# Substitutions in a minibinder against a rubrerythrin-domain protein

The target was a rubrerythrin diiron-binding domain-containing protein from Kiritimatiellales.

Target sequence: MGYRKLLRLLDKAVGLCKLVASTMNNELLIELIDESIALELNVASIYKFFSESITHDSDFWWQLHLEEKSHATLLRSGKESFIKRGRFPRDIVADSIRDLKEANENAAAMLGQFDGARPGRREACKAAIELEQQAGESHFMKFMEKDAESALESVFQQLNRSDKGHERRIKEHLASLPADA

Starting minibinder sequence: MRRRRRRRRDEDEEAYAQRIVREILRILDRYSESGRGEESEEVYVFFRPLARRMPGHPKLQAELRDALERFRQ

The two are predicted to dock like this:
Amino acid sequence: MGYRKLLRLLDKAVGLCKLVASTMNNELLIELIDESIALELNVASIYKFFSESITHDSDFWWQLHLEEKSHATLLRSGKESFIKRGRFPRDIVADSIRDLKEANENAAAMLGQFDGARPGRREACKAAIELEQQAGESHFMKFMEKDAESALESVFQQLNRSDKGHERRIKEHLASLPADA
Amino acid sequence: MRRRRRRRRDEDEEAYAQRIVREILRILDRYSESGRGEESEEVYVFFRPLARRMPGHPKLQAELRDALERFRQ
């Protein structure tokens, strides 16, 4: 009597733990995707601001703006695919919600500072390099360098093939600036 | 502040969007009927919502929608 009741309770507890763990994993991934989308949009806003406020480098920053916006759009489609089919290329997003939230806070603060005072050409490049080195942006570059392990990963890599190397491109641009910039 | 610069930015954005749609069409061709199955369904489900996310590019949006309809034929 007692041990049969205990075995039934243990079996129910194991089933509930599996359900809770699966639900928590799905909720965490959705939160990581949402925070990654927010980060792409915040960075896109910063690059748009640079394109508008730094006339000499307007085209350079506008291209980066378009690339960040496109990445956010692709992540949104990936989120819908995950909700509908349970498939998402998890490696494209960072695995720490705390690191992503910190990156978002830093990006939002940076945009607020520049809205009050226009950056110089060198200042914008240094700020952008810092953004590209934070969680989210750095993970995108790592994802683009791996061998694709699914059709969806291959599709993400193919669509973003021209967008990689943001940190390198910005560093090269910074190095190309004349001394009086 | 001049409208000439705004027109050039619109053209740049359109060209970027055209390149993305071109790549999507290539991917859809690769996953055509001869490659149909679970992977083709993943690709379809991923691309279907992108047409809704191109309101500033009505001709490209229509092209993508038509291609997706043909893909599902």

All structures and binding outcomes described here were predicted by computation, and none was measured.

## Trial 1: R53E

The substitution R53E, in the binder's second helix, was predicted to be tolerated. R53 had packed against target T73 and R76 and formed a salt bridge with E80, at the price of lying near the like charge of R76. E53 kept the T73 contact and paired with R76 instead, while binder E23 lost a hydrogen bond to target Q158. Because the target offered both charges here, one ion pair could apparently replace another. The starting design remained the baseline.

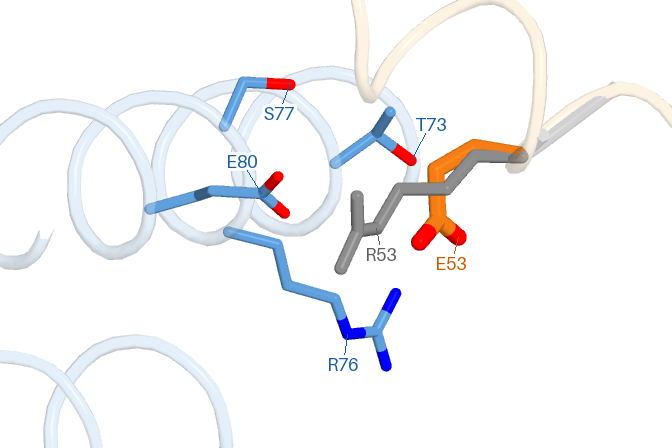
R53E beside target T73, R76, S77 and E80, with the old side chain gray, the new one orange and target residues blue. Throughout, dashed lines are the polar contacts of just the one model drawn; only those that persist from model to model count as bonds in the text.

## Trial 2: F47D

F47D, also in the second helix, was predicted to be severely damaging. F47 had rested on the hydrophobic target residues V155 and L159, whereas the aspartate variant could not be placed on the target with confidence. A carboxylate is costly to strip of water, and these side chains offered it no polar partner, which probably explained the result. F47 was retained.

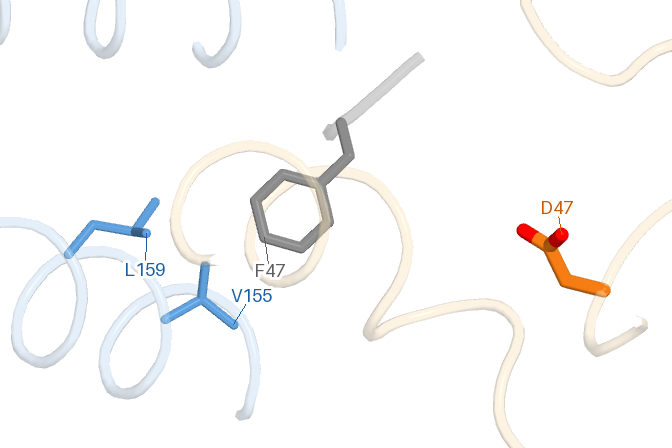
F47D near target V155 and L159, with the variant overlaid on the baseline pose.

## Trial 3: E23R, F46M and R53Q

Together, E23R, F46M and R53Q were predicted to be damaging. In the first helix, E23 had hydrogen-bonded to target Q158 and paired with R161; R23 bonded instead to S162 and the backbone of L159. F46 had fitted among target S77, G78, L152, V155 and F156. M46 kept V155 and F156, reached F82 and made a backbone hydrogen bond to S77, but no longer packed on G78 or L152. Q53 retained only the T73 contact.

Binder I24 and V45 gained contacts, but E38, E41 and E42 lost interactions with target R85 and R87. Fewer ion pairs and a missing aromatic ring may both have mattered, although no single substitution could be blamed. The baseline stood.

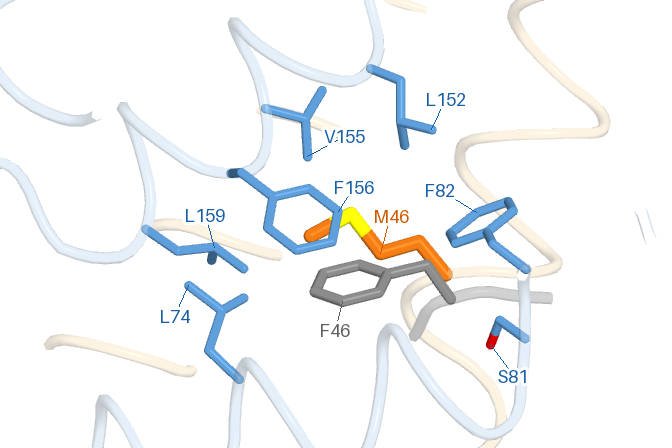
F46M among target L74, S81, F82, L152, V155, F156 and L159.

## Trial 4: R9H

R9H, early in the first helix, was predicted to be advantageous. R9 had hydrogen-bonded to target S58 and packed on W62. H9 preserved both interactions, added packing on S58 and a hydrogen bond to D59, and made a backbone hydrogen bond to W62. Binder Y16 also came to pack on target D163. The compact imidazole, which offers both a flat face and hydrogen-bonding nitrogens, seemed to suit this partly aromatic, partly polar site better than a long arginine. The variant became the baseline.

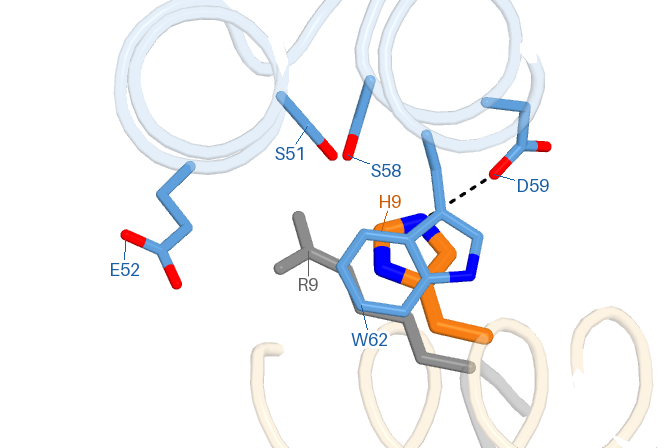
R9H beside target S51, E52, S58, D59 and W62.

## Trial 5: L50V

Shortening a second-helix side chain with L50V was predicted to be tolerated. L50 had packed on target T73, L74 and S77, while V50 only grazed S77. Binder F46 gained contact with L74, which may have offset the loss. With no net benefit, leucine stayed.

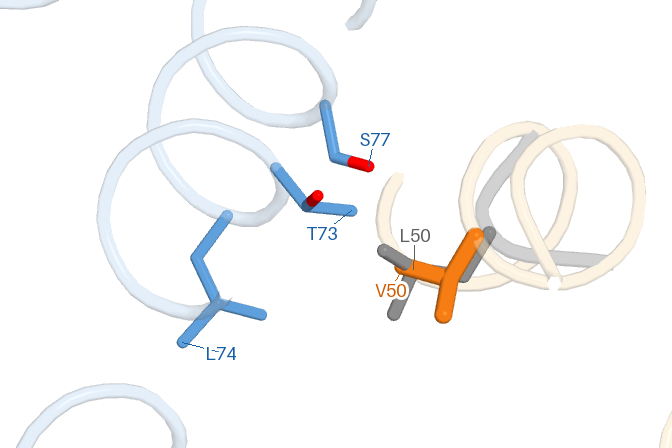
L50V facing target T73, L74 and S77.

## Trial 6: R5N

The substitution R5N, near the binder's N-terminus, was predicted to be tolerated. In the baseline, R5 had hydrogen-bonded to target S58, but the shorter asparagine made only glancing contact with T55 and S58. That bond evidently contributed little, as is common at the edge of an interface, where water competes for polar groups. The baseline was unchanged.

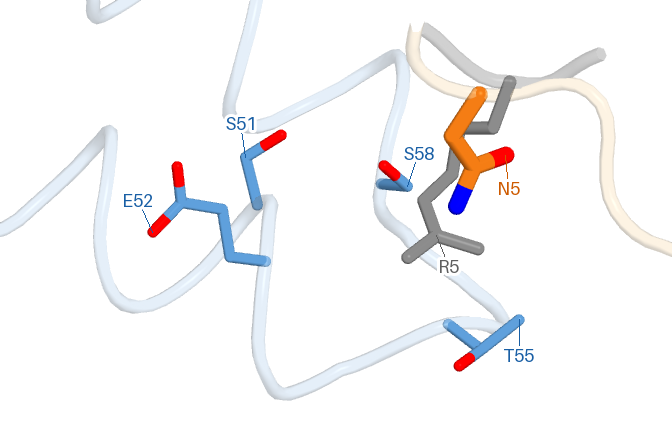
R5N near target S51, E52, T55 and S58.

## Trial 7: R19L, E42Q and F46R

The combination of R19L, E42Q and F46R was predicted to be severely damaging, and it yielded no reliable complex. R19 had only brushed target Q63, S162 and D163. E42 had packed on target L152 and R87 and formed a salt bridge with the latter, which neutral glutamine could not reproduce. F46R put a charge where a ring had met L152, V155 and F156. That mismatch was a plausible cause, but it was not tested alone. The set was discarded.

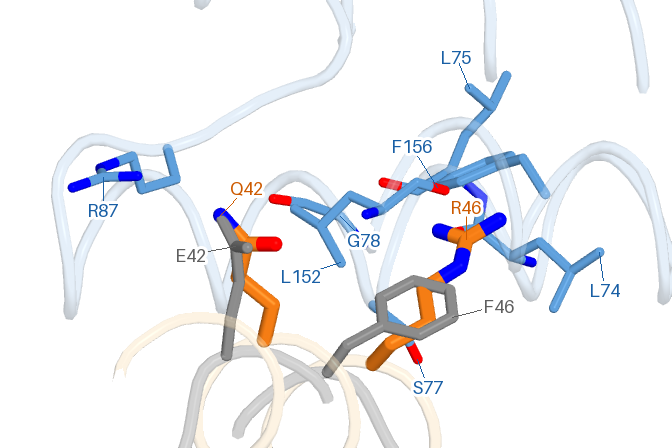
F46R and E42Q, superimposed on the baseline pose, with target L74, L75, S77, G78, R87, L152 and F156.

## Trial 8: E41D

E41D, in the second helix, was predicted to be tolerated. E41 had packed against target R85, which the shorter aspartate scarcely reached. The negative charge was conserved, and close packing here appeared dispensable. The baseline kept E41.

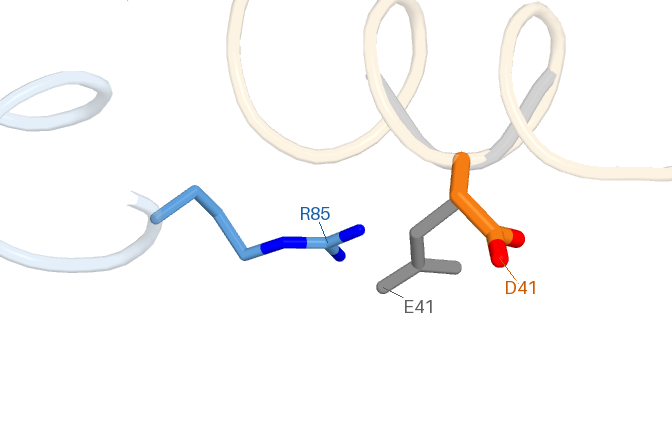
E41D beside target R85.

## Trial 9: E39K, E42F and F46Q

Severe damage was predicted for E39K, E42F and F46Q together. E39 had lain against target A151, E42 had paired with R87, and F46 had occupied the hydrophobic patch around V155 and F156. No dependable pose emerged to show new contacts. The set removed acids near a basic target loop and put a polar amide against nonpolar surface, and either change could have been costly. A phenylalanine at position 42 did not make up for the losses, and the baseline stood.

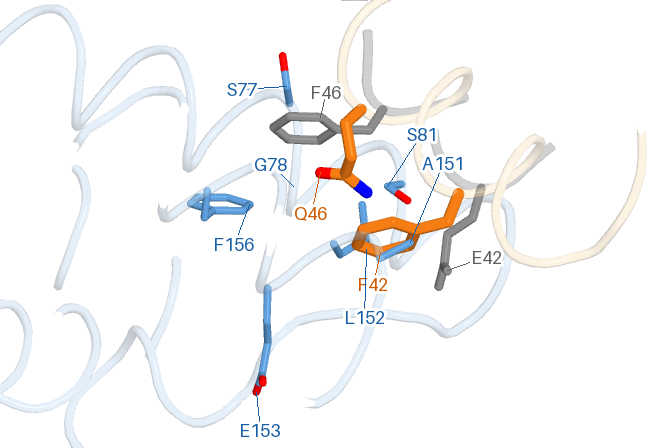
F46Q and E42F, overlaid on the baseline pose, with target S77, G78, S81, A151, L152, E153 and F156.

## Trial 10: R8V, Y31D and E41K

R8V, Y31D and E41K were jointly predicted to be severely damaging. V8 hardly touched target D59, with which R8 had formed a salt bridge. Y31 had packed on target A151 and E41 on R85, but neither D31 nor K41 held a stable contact. Binder E38 also lost its salt bridge to R85, and H9 and Y16 lost some packing, although V45 and F46 gained contacts.

Since E41D had been tolerated, any harm at position 41 more likely came from placing a positive charge near R85 than from lost packing. The individual effects remained unresolved, and none of the substitutions was kept.

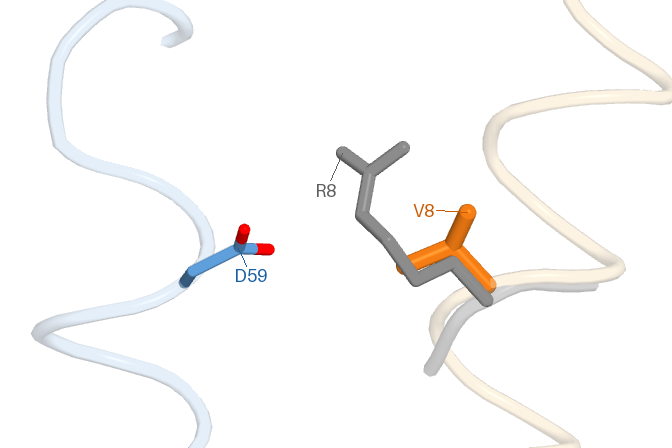
R8V opposite target D59.

## Trial 11: L50Y

Enlarging position 50 with L50Y was predicted to be tolerated. Tyrosine kept leucine's packing on target T73 and L74 but lost S77. Binder F46 gained contact with L74, and R30 gained a hydrogen bond to target S154. Taken with L50V, this suggested a site that accepted a range of sizes without rewarding extra bulk. L50 remained.

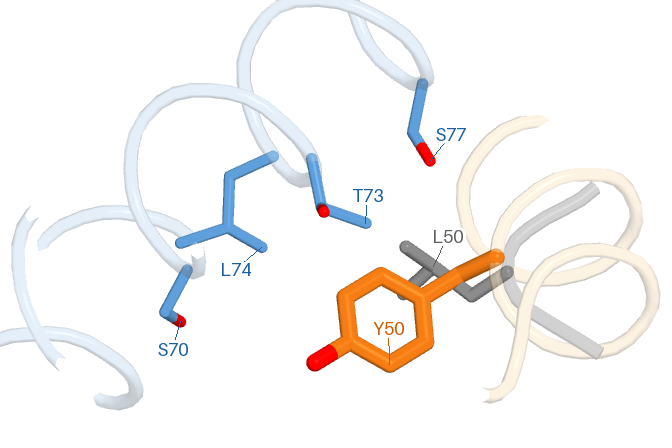
L50Y against target S70, T73, L74 and S77.

## Trial 12: V45A, F47Q and P49Y

The second-helix substitutions V45A, F47Q and P49Y were predicted to be severely damaging, leaving the binding pose uncertain. V45 had packed on target S81, K84 and R85, F47 on V155 and L159, and P49 on S77 and E80. Replacing F47 with a polar residue echoed F47D and might have sufficed, though a smaller side chain at 45 or crowding at 49 could also have contributed. The baseline was retained.

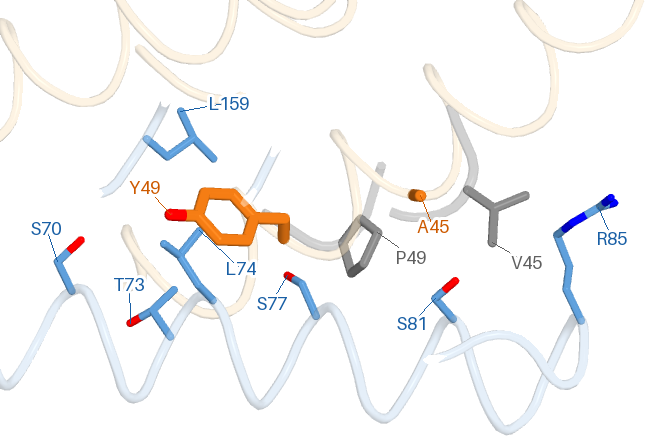
P49Y and V45A, superimposed on the baseline pose, with target S70, T73, L74, S77, S81, R85 and L159.

## Trial 13: R5D, Y16F and P49A

In combination, R5D, Y16F and P49A were predicted to be advantageous. D5 gave up the hydrogen bond to target S58 and only skimmed T55. F16 kept the ring's packing on target L66, E67 and S70, but lost tyrosine's hydrogen bonds to S70 and D163 and its packing on D163. A49 touched S77 but no longer E80. Elsewhere, binder F46 gained target F82, while the I27–L159, Y31–A151 and E38–R85 contacts between binder and target disappeared.

These changes, mostly losses, did not explain the gain. Alanine may have steadied the helix relative to proline, or aspartate may have eased repulsion in the arginine-rich N-terminus, but neither effect was isolated. All three substitutions entered the baseline.

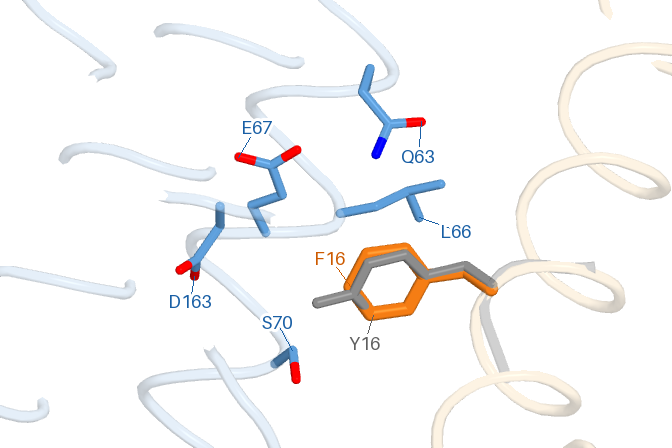
Y16F beside target Q63, L66, E67, S70 and D163.

## Trial 14: E39K, E42R and F46R

E39K, E42R and F46R together were predicted to be severely damaging, and no credible pose was obtained. In the baseline, E39 had touched target A151, E42 had packed on F82 and L152 while pairing with R87, and F46 had met S77, G78, F82, V155 and F156. The new positive charges probably suited neither the hydrophobic patch nor the neighboring target R85 and R87. As in trials 7 and 9, positions 42 and 46 changed together, so their effects could not be separated. The set was dropped.

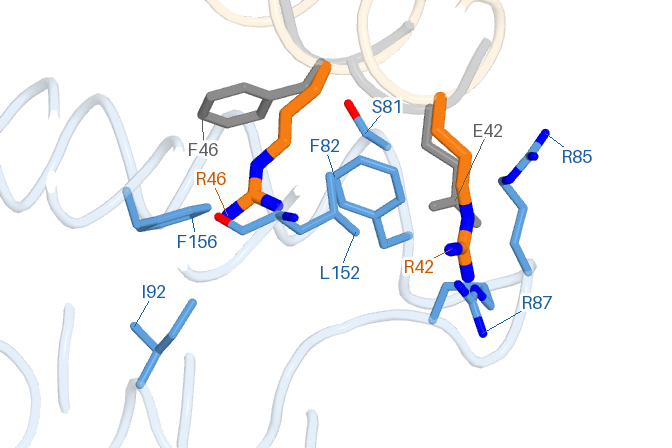
F46R and E42R, overlaid on the baseline pose, with target S81, F82, R85, R87, I92, L152 and F156.

## Trial 15: E13M, I20K and R30E

The first-helix substitutions E13M, I20K and R30E were predicted to be tolerated. M13 kept the packing on target L66 but lost the salt bridge to K69, and E30 lost arginine's hydrogen bond to Q158. Where I20 had only brushed target S70 and L159, K20 paired with D163 and hydrogen-bonded to the L159 backbone. Binder R19 and F16 also engaged D163, and I27 shifted from target V155 to L159. Gains and losses appeared to balance, so the baseline stood.

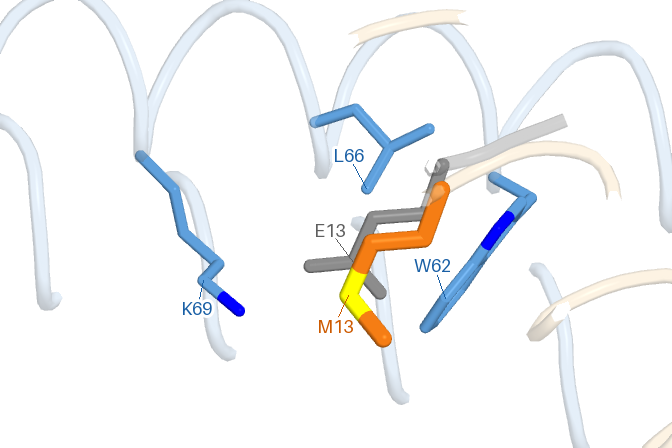
E13M near target W62, L66 and K69.

## Trial 16: D5R, I20K and V45I

Combining D5R, I20K and V45I was also predicted to be tolerated. The restored R5 made only faint contacts around target T55 and S58. K20 again bonded to target D163 and the L159 backbone. I45 preserved valine's packing and backbone hydrogen bond with target S81 and extended to R85, while binder F16 and I27 gained target D163 and L159, respectively. The added contacts brought no net improvement, perhaps because desolvating the lysine offset its new bonds. None of the substitutions was adopted.

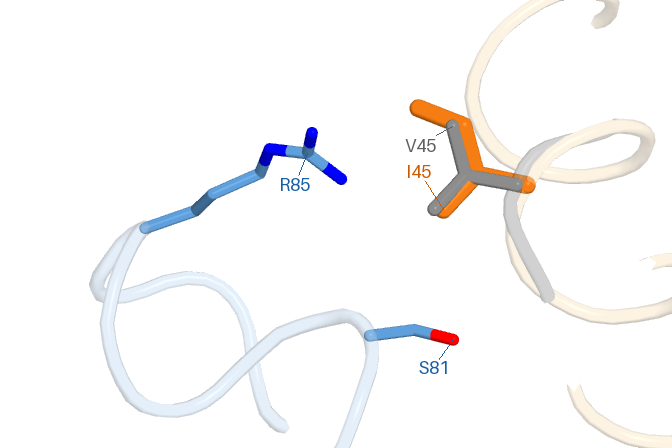
V45I beside target S81 and R85.

## The resulting design

The best design came from trial 13 and carried R5D, R9H, Y16F and P49A. It was predicted to bind better than the starting design, with a confidently modelled interface.

Final minibinder sequence: MRRRDRRRHDEDEEAFAQRIVREILRILDRYSESGRGEESEEVYVFFRALARRMPGHPKLQAELRDALERFRQ

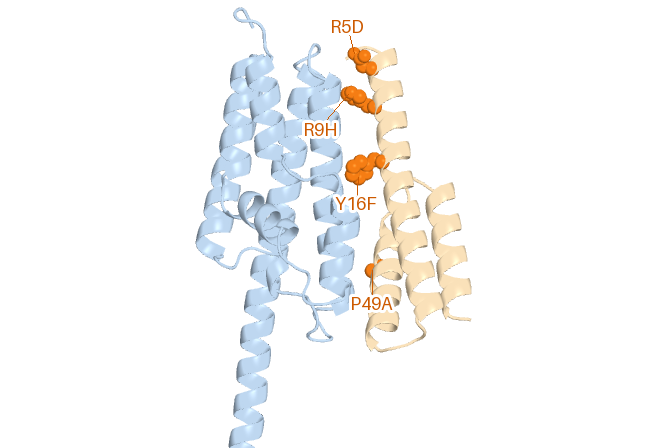
The final complex, with the target pale blue, the binder pale orange and the side chains that differ from the start as orange spheres.

## What the predictions favored

The predictions favored a hydrophobic center, with binder F46 against target F82, V155 and F156, and F47 and I27 against V155. The evidence was most direct for F47, where aspartate alone was severely damaging. Every variant that replaced F46 also fared worse, though always alongside other substitutions. Along the first helix, the favored residues were histidine at 9, against target S58, D59 and W62, and an aromatic ring at 16, which needed no hydroxyl in the final design.

Around this center, the best design kept complementary charges: binder R8 with target D59, E23 with R161, E42 with R87, and R52 and R53 with E80. Positions 5 and 50 accepted varied side chains, position 53 accepted either charge, and alanine served at 49. The predictions argued against polar or charged residues at 46 and 47 and, less directly, against replacing the acids facing target R85 and R87 with basic residues.